# Nanobody mutations against a Novosphingobium MarR-type protein

The target is an HTH marR-type domain-containing protein from Novosphingobium.

Target sequence: MYEARRRRDTASPIKGLFGEPGWDILLDLFIARKTRTALQVSSVCAGAGLPSTTVLRWIARLEREGLIVRVADQEDARRRYVSLTAKGLRLTTSLLDAIGSIG

Starting nanobody, numbered sequentially along the chain: QVQLQESGGGLVQPGGSLRLSCAASGSALHIYLMGWYRQDPGKGRELVALISSLGRTLYAGSVKGRFTISRDNAKNTVYLEMSSLKPEDTAVYYCNAFGQISPGGFKAFWGQGTQVTVSS

Backbone model:
């Protein structure tokens, strides 16, 4: 029951964190940062093609790793925005630069 | 290995439209980003448009409002709808994908290019 997840998690902490949904979210936020777009948590969930509870779980995990941050909307505390931290931006930029994807 | 195959290039008059397609095939675990770059002879490649697996897009300023990128995740295919084409859009257009080929293996992939020529 637990063995497949354990195998993937023993690679490295960053790689084990970053199954498909984790990297999808990080790179989506990278593009939003480049276009200076403020993203609501609900927008990330709607775009993912996965159940919202699954996306929210990955968002919480990325936040615990210090890669993203959620901030309440000043006018409506029930809305939250999500963005890369400095650490998250460094990680995504380093990865894309190292493989030559950004020009 | 992932192979990218572009199609849809050609000759078109100014003001015309073209649709480029690029299908990814091969053994990737997941493709995170897909996009289009273009290159004039003797120059480096420049980004035209980029799209995430979640549908978020980024465009070069010179094409914004005229070009639309989209993707079909089930087919691992990216499209570029080009409208209001100008002679300055003449270039070889390259499909690009960034993805994971193994649990720790990230890689960028490039197509062979398709020529777009806009001339009267």
């Amino acid at each position: 029951m637990y063995e497949a997840r354990r195998r993937r998690d023993t690679a490295s902490p960053i790689k084990g964190l970053f199954g498909e949904p984790g990297w999808d979210i990080l790179l989506d936020l990278f593009i939003a940062r480049k276009t200076r777009t403020a993203l609501q948590v609900s927008s990330v969930c709607a775009g993912a093609g996965l159940p919202s509870t699954t996306v929210l779980r990955w968002i919480a995990r990325l936040e615990r790793e210090g890669l993203i941050v959620r901030v309440a909307d000043q006018e409506d505390a029930r809305r939250r925005y999500v963005s890369l931290t400095a650490k998250g931006l460094r990680l995504t930029t380093s990865l894309l630069d190292a493989i030559g994807s950004i020009g | 290995q992932v192979q990218l195959q572009e199609s849809g290039g050609g000759l078109v008059q100014p003001g015309g439209s073209l649709r480029l397609s690029c299908a990814a095939s091969g053994s990737a675990l997941h493709i995170y980003l897909m996009g289009w770059y273009r290159q004039d002879p003797g120059k480096g490649r420049e980004l035209v448009a980029l799209i995430s697996s979640l549908g978020r897009t980024l465009y070069a300023g010179s094409v914004k409002g005229r070009f639309t990128i989209s993707r079909d995740n089930a087919k691992n295919t990216v499209y570029l709808e080009m409208s209001s084409l100008k002679p300055e859009d003449t270039a070889v257009y390259y499909c690009n994908a960034f993805g994971q080929i193994s649990p720790g293996g990230f890689k960028a992939f490039w197509g062979q290019g398709t020529q777009v020529t806009v001339s009267s």

All structures and effects on binding described here are computed predictions, and none comes from an experiment.

## The end of CDR3 and the start of CDR2

The first design changes the binder's Ala108 to Leu and ranks worse than the starting nanobody. In CDR3, the alanine only grazes the target's Ile99 and Ser101, whereas leucine rests against Ser101. A large hydrophobic side chain probably gains little from such a small, polar partner.

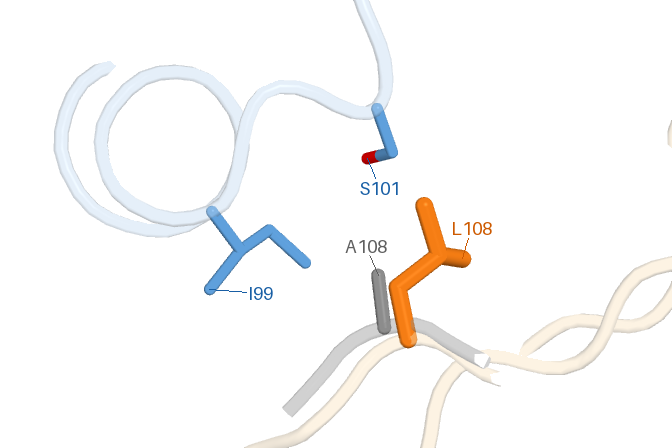
Ala108 to Leu beside the target's Ile99 and Ser101, with the old side chain gray, the new one orange and target residues blue. These views use one predicted model apiece and draw its polar contacts as dashes; some don't hold up in repeat predictions, and the text doesn't count them.

Mutating Ser52 to Tyr in CDR2 makes the modelled interface deteriorate sharply. The serine hydrogen-bonds to the target's Asp28, and with tyrosine the binder cannot be placed reliably. Both residues carry a hydroxyl, but tyrosine holds it beyond a bulky ring that may not fit here.

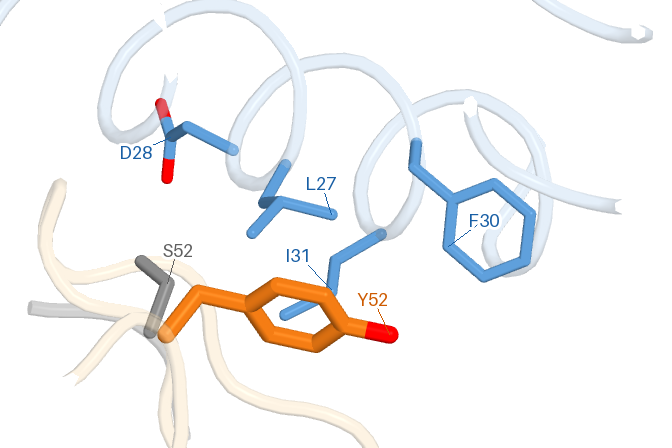
Ser52 to Tyr, laid onto the earlier pose, near the target's Leu27, Asp28 and Ile31.

With Ala108 to Pro, the design underperforms in silico. Proline trades alanine's faint contacts for an equally faint one with the target's Ala98, and the binder's Phe106 loses the target's Leu95. Its ring may constrain the CDR3 backbone unfavorably. The starting nanobody remains the running best.

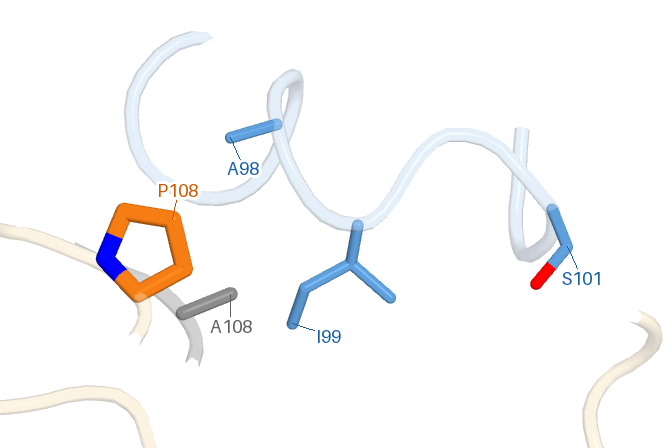
Ala108 to Pro near the target's Ala98, Ile99 and Ser101.

## CDR1 and the hydrophobic patch around Leu27

His30 to Arg and Leu33 to Phe, both in CDR1, are together expected to reduce affinity greatly. The histidine lies against the target's Glu20 and Asp24, hydrogen-bonding to the latter, while the leucine meets the target's Leu27 and Leu96. Arginine might seem suited to acidic neighbors, but no dependable complex emerges, and the two mutations' effects cannot be separated.

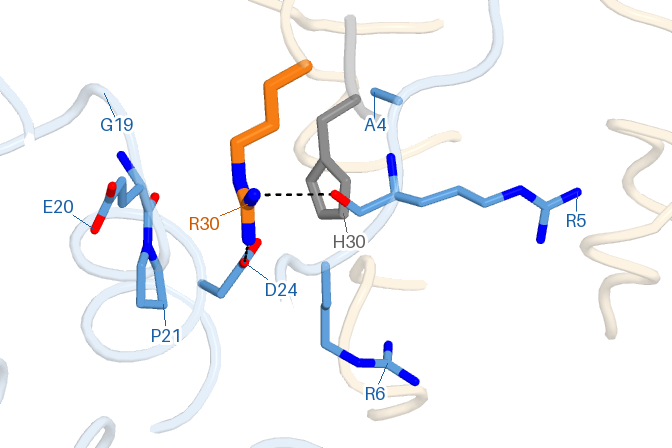
His30 to Arg near the target's Glu20, Pro21 and Asp24.

Pairing Leu33 to Phe with Phe98 to Tyr in CDR3 ranks worse. Phe33 keeps leucine's partners and adds the target's Ile99, but Tyr98 holds only Leu95 and Ile99, giving up Leu27 and Leu96. The binder moves and picks up contacts elsewhere, yet its Ser52 loses the hydrogen bond to the target's Asp28. The extra bulk may displace CDR2 from its polar partner.

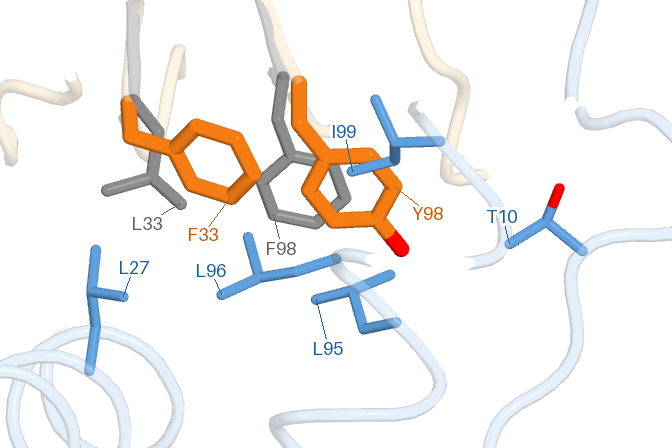
Phe98 to Tyr and Leu33 to Phe, with the old binder laid onto the new pose, near the target's Leu27, Leu95, Leu96 and Ile99.

A design combining Tyr32 to Phe and Phe98 to Glu underperforms heavily in silico. The binder's Tyr32 originally lies against the target's Glu20, Trp23, Asp24 and Leu27, and the mutant has no trustworthy placement. Putting a charge among Phe98's hydrophobic partners is a plausible cause, although the lost tyrosine hydroxyl could also contribute.

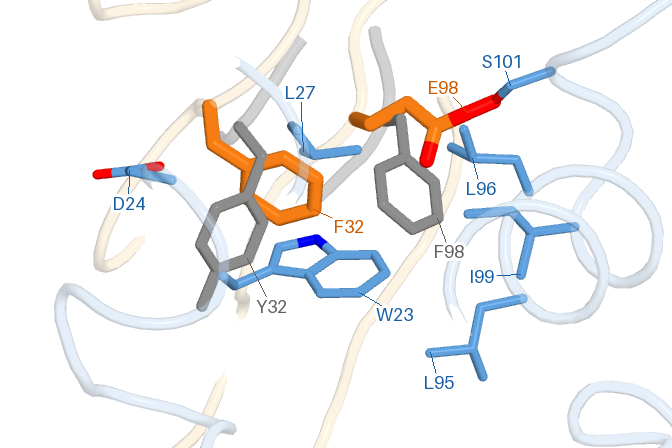
Tyr32 to Phe and Phe98 to Glu near the target's Trp23, Asp24, Leu27, Leu95 and Ile99.

## CDR3 beside Trp23

When Ser53 to Met in CDR2 accompanies Phe106 to Tyr in CDR3, the modelled interface deteriorates. Methionine still touches the target's Asp24 but lacks serine's hydrogen bond to it. Tyr106 keeps the target's Trp23 and bonds to the Phe18 backbone, but leaves Leu95. The binder's Leu33 and Phe98 also lose the target's Leu96, so the new bond apparently fails to cover the losses.

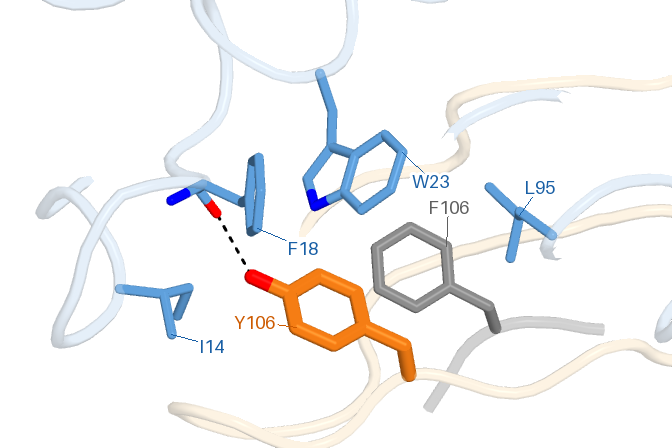
Phe106 to Tyr near the target's Phe18, Trp23 and Leu95.

Gly105 to Leu with Phe106 to Ile ranks worse. Neither glycine nor leucine at binder position 105 engages the target consistently. In a changed pose, Ile106 meets the target's Ile99 in place of Trp23 and Leu95, and the binder's Leu33 loses Leu96. Removing a flexible glycine may reshape CDR3.

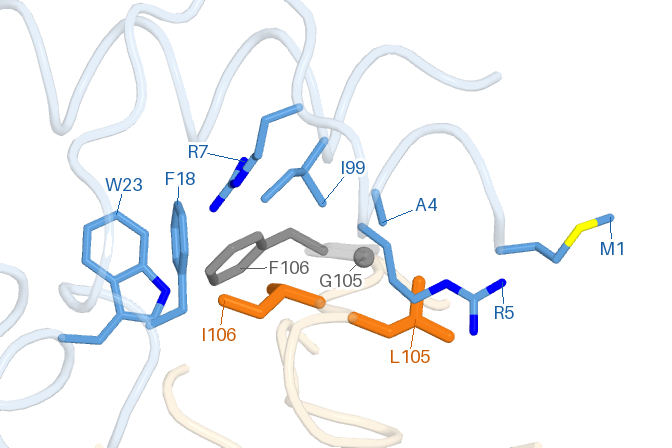
Phe106 to Ile and Gly105 to Leu, with the target's Phe18, Trp23 and Ile99 among the residues drawn.

Thr57 to Ser in CDR2, combined with Phe106 to Ile, outperforms the running best in silico. Like threonine, Ser57 only brushes the target's Ile31 and Thr35. This time Ile106 stays on the target's Trp23, though without Leu95. As the binder resettles, its Ser52 fits more closely against the target's Asp28 and its Ala108 against Ile99. Isoleucine's effect seems to depend on its companion mutation, and neither change earns the credit alone. Both carry forward in the new running best.

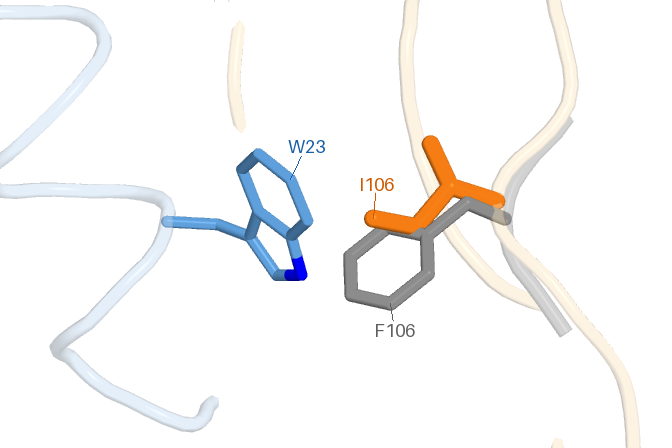
Phe106 to Ile beside the target's Trp23, with the old binder laid onto the new pose.

## The helix face around Asp28 and Ile31

The CDR1 pair Leu29 to Arg and Leu33 to Gly ranks far worse. Binder position 29 has no lasting contact before or after. Leu33, which now sits against the target's Ile31 and Leu96, gives way to a glycine that scarcely reaches Leu27. The binder shifts, its Tyr32 leaves the target's Leu27, and its Ser52 detaches from Asp28. Losing the hydrophobic side chain at position 33 may loosen the surrounding interface.

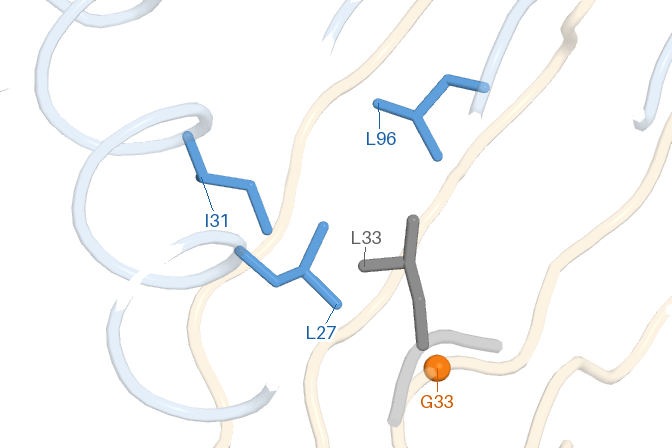
Leu33 to Gly near the target's Leu27, Ile31 and Leu96.

Arg56 to Phe in CDR2 is expected to reduce affinity substantially. Arginine lies along the target's Asp28, Ile31, Ala32 and Leu39 and forms a salt bridge with Asp28. Phenylalanine keeps Ile31 and Leu39 and adds Thr37 in the same target loop as Leu39, but loses Asp28 and Ala32. The binder's Leu54 also slips off the target's Ala48. Hydrophobic contact appears to be a poor substitute for the charge pair.

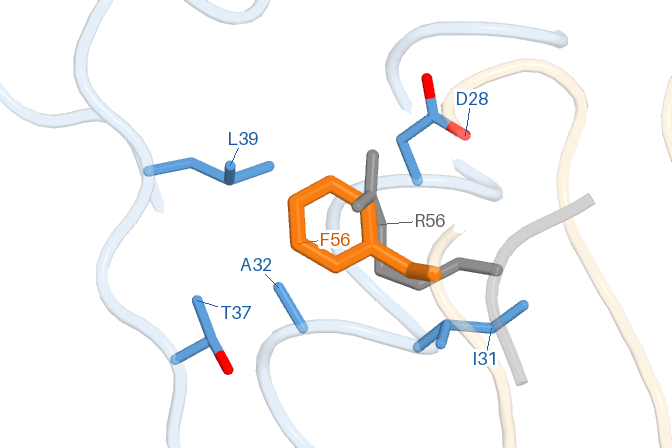
Arg56 to Phe near the target's Asp28, Ile31, Ala32, Thr37 and Leu39.

With Arg56 to Val, the modelled interface deteriorates severely. The prediction settles on no reliable arrangement. Valine is short and uncharged, so it presumably provides neither the salt bridge to the target's Asp28 nor arginine's reach across the neighboring hydrophobic residues.

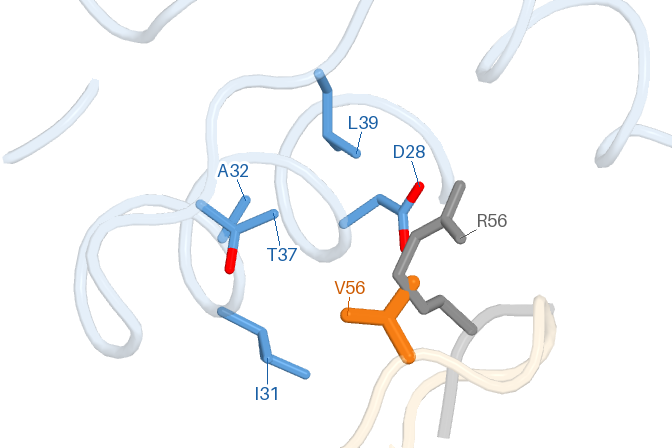
Arg56 to Val near the target's Asp28, Ile31 and Leu39.

Leu33 to Val together with Ala108 to Asn underperforms by a wide margin in silico. The binder's position becomes too uncertain to read contacts from. Valine shortens the side chain that meets the target's Ile31 and Leu96, while asparagine puts a polar amide where alanine meets Ile99. Either could be responsible.

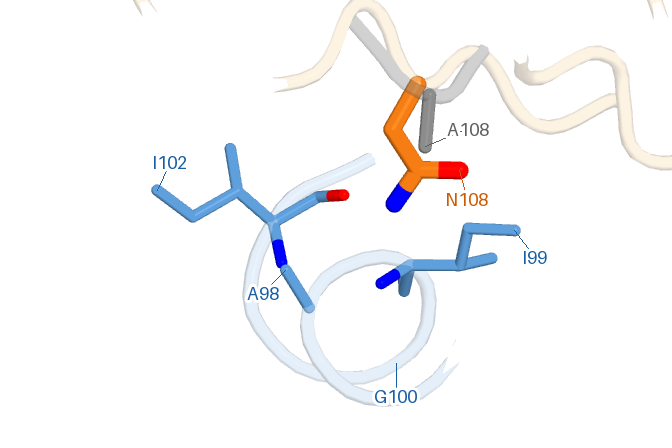
Ala108 to Asn, laid onto the earlier pose, near the target's Ala98, Ile99 and Gly100.

## CDR2 beside Gly47 and Ala48

Leu54 to Phe in CDR2, with Pro103 to Val in CDR3, is expected to enhance affinity. In an adjusted pose, Phe54 retains leucine's contacts with the target's Asp24, Asp28, Gly47 and Ala48 and exchanges Val44 for Ile25. A flat ring may lie well over the small glycine and alanine. Binder position 103 stays out of regular contact, though replacing its proline could affect the loop, so the gain belongs to the pair. This design becomes the running best.

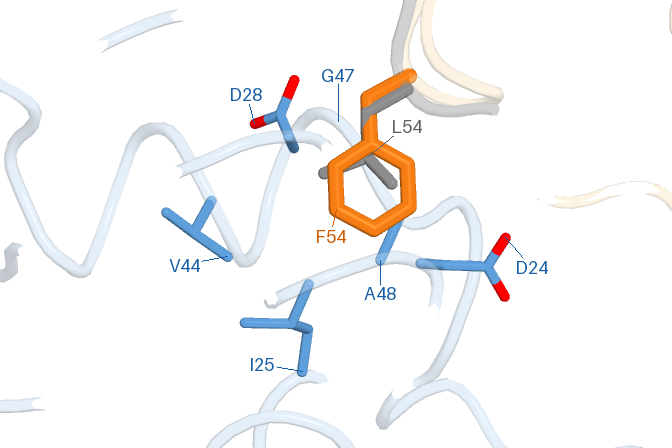
Leu54 to Phe among the target's Asp24, Ile25, Asp28, Val44, Gly47 and Ala48.

Changing Ser52 to Gly and Phe54 to Asp ranks much worse. No credible binding arrangement is found. Glycine lacks the hydroxyl that bonds to the target's Asp28, and aspartate replaces the ring with a negative charge that the target's Asp24 and Asp28 would probably repel.

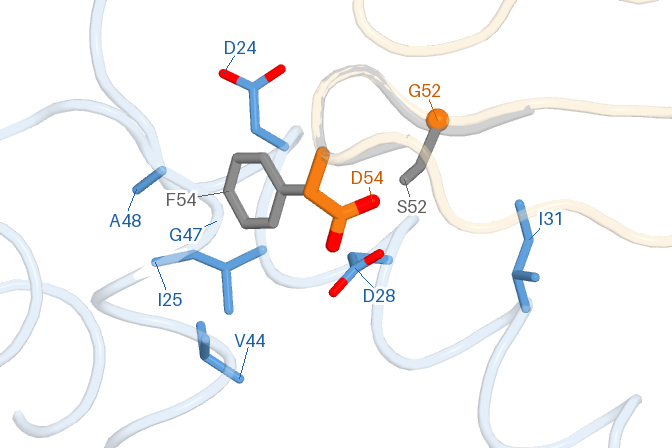
Phe54 to Asp and Ser52 to Gly, laid onto the earlier pose, near the target's Asp24, Asp28, Gly47 and Ala48.

## The surface around Trp23 and Asp24

The modelled interface deteriorates with Leu33 to Phe and Ile106 to Met. Phe33 meets the target's Leu27 and Leu96 instead of Ile31, while methionine keeps isoleucine's contact with Trp23. The binder repositions, and its framework Arg45 reaches the target's Gly103, but its Ser52 and Leu58 lose close contact with the target's Asp28 and Thr35, respectively. As in the design pairing Phe33 with Tyr98, the larger ring may unsettle CDR2, although it is never tested alone.

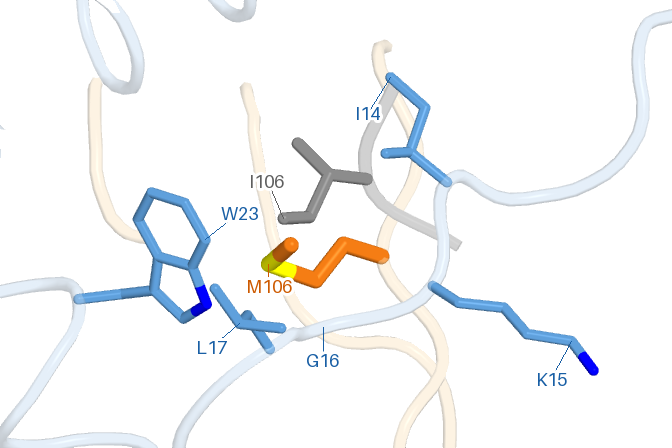
Ile106 to Met near the target's Ile14, Leu17 and Trp23.

Tyr32 to Trp plus Arg56 to Asp is expected to reduce affinity markedly. The resulting complex is too uncertain to interpret. Tryptophan adds bulk where tyrosine meets the target's Trp23, Asp24 and Leu27, and aspartate reverses the charge facing Asp28. The other Arg56 mutations suggest that losing the salt bridge could suffice, leaving tryptophan's own effect unknown.

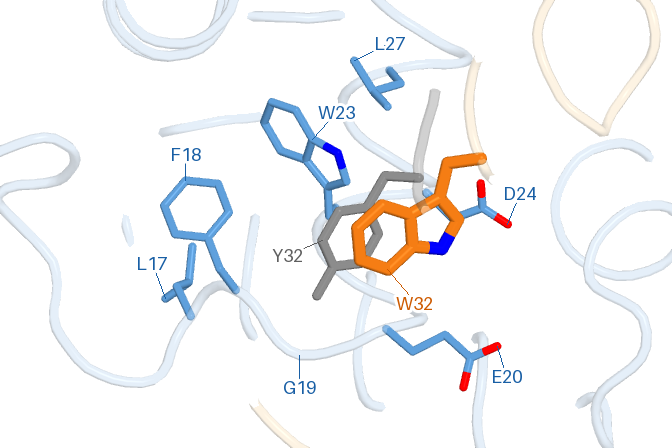
Tyr32 to Trp near the target's Trp23, Asp24 and Leu27.

Tyr32 to Asn ranks better. Asparagine gives up the target's Leu27 but stays against Trp23 and forms a hydrogen bond with Asp24. The binder shifts, and its framework Tyr37 takes over from Ala108 against the target's Ile99. Because this mutation stands alone, the gain is its own, plausibly because a compact hydrogen-bond donor suits the aspartate better than a ring does. It is carried forward.

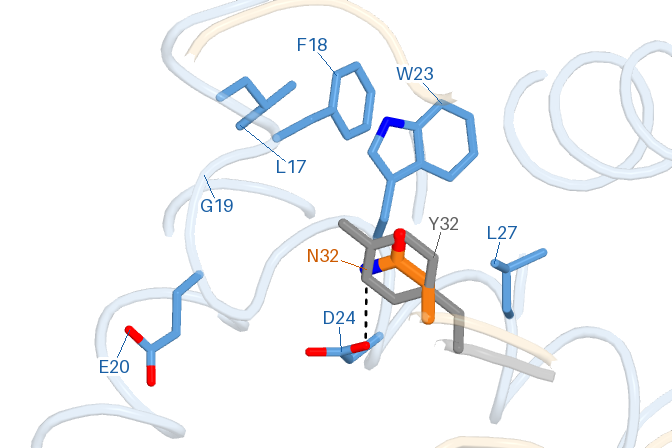
Tyr32 to Asn near the target's Trp23, Asp24 and Leu27.

## What the predictions favor

The best design overall carries Tyr32 to Asn, Leu54 to Phe, Thr57 to Ser, Pro103 to Val and Phe106 to Ile. It ranks far better than the starting nanobody, and its interface is predicted with confidence.

Final sequence: QVQLQESGGGLVQPGGSLRLSCAASGSALHINLMGWYRQDPGKGRELVALISSFGRSLYAGSVKGRFTISRDNAKNTVYLEMSSLKPEDTAVYYCNAFGQISVGGIKAFWGQGTQVTVSS

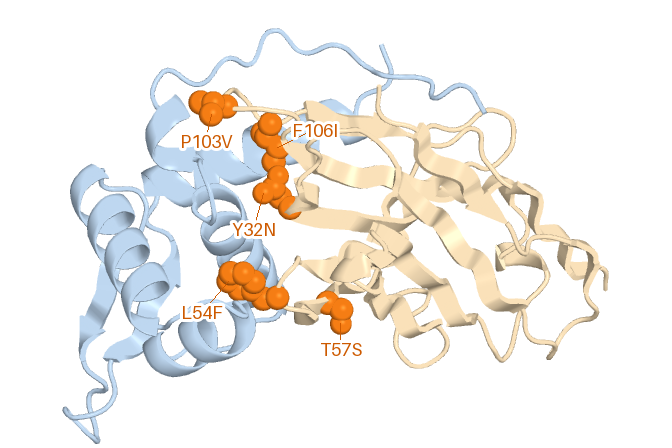
The whole final complex, with the target pale blue, the binder pale orange and side chains that differ from the start as orange spheres.

The predictions favor a binder that satisfies two aspartates on one target helix. The target's Asp24 takes hydrogen bonds from the binder's His30, Asn32 and Ser53. Its Asp28 pairs with a small hydroxyl residue, Ser52, and a long, positive one, Arg56, for which no tested replacement works in silico.

Hydrophobic contacts surround this polar center. The binder's Phe54 covers the target's Ile25, Gly47 and Ala48, its Leu33 meets Leu27, and its Leu58 lies against Lys34 and Thr35. In CDR3, Phe98 spans the target's Leu95, Leu96 and Ile99, Ile106 meets Trp23 and Leu95, and Gln100 bonds to the Phe18 backbone. The framework's Tyr37 and Trp110 also rest on the target's Ile99.

The clearest things to avoid, according to the predictions, are losing the binder's Arg56, putting a bulky ring at position 52, and replacing Ala108 with leucine or proline. Paired mutations argue more tentatively against enlarging or shrinking Leu33, adding polarity at position 98, and placing negative charge opposite the target's aspartates.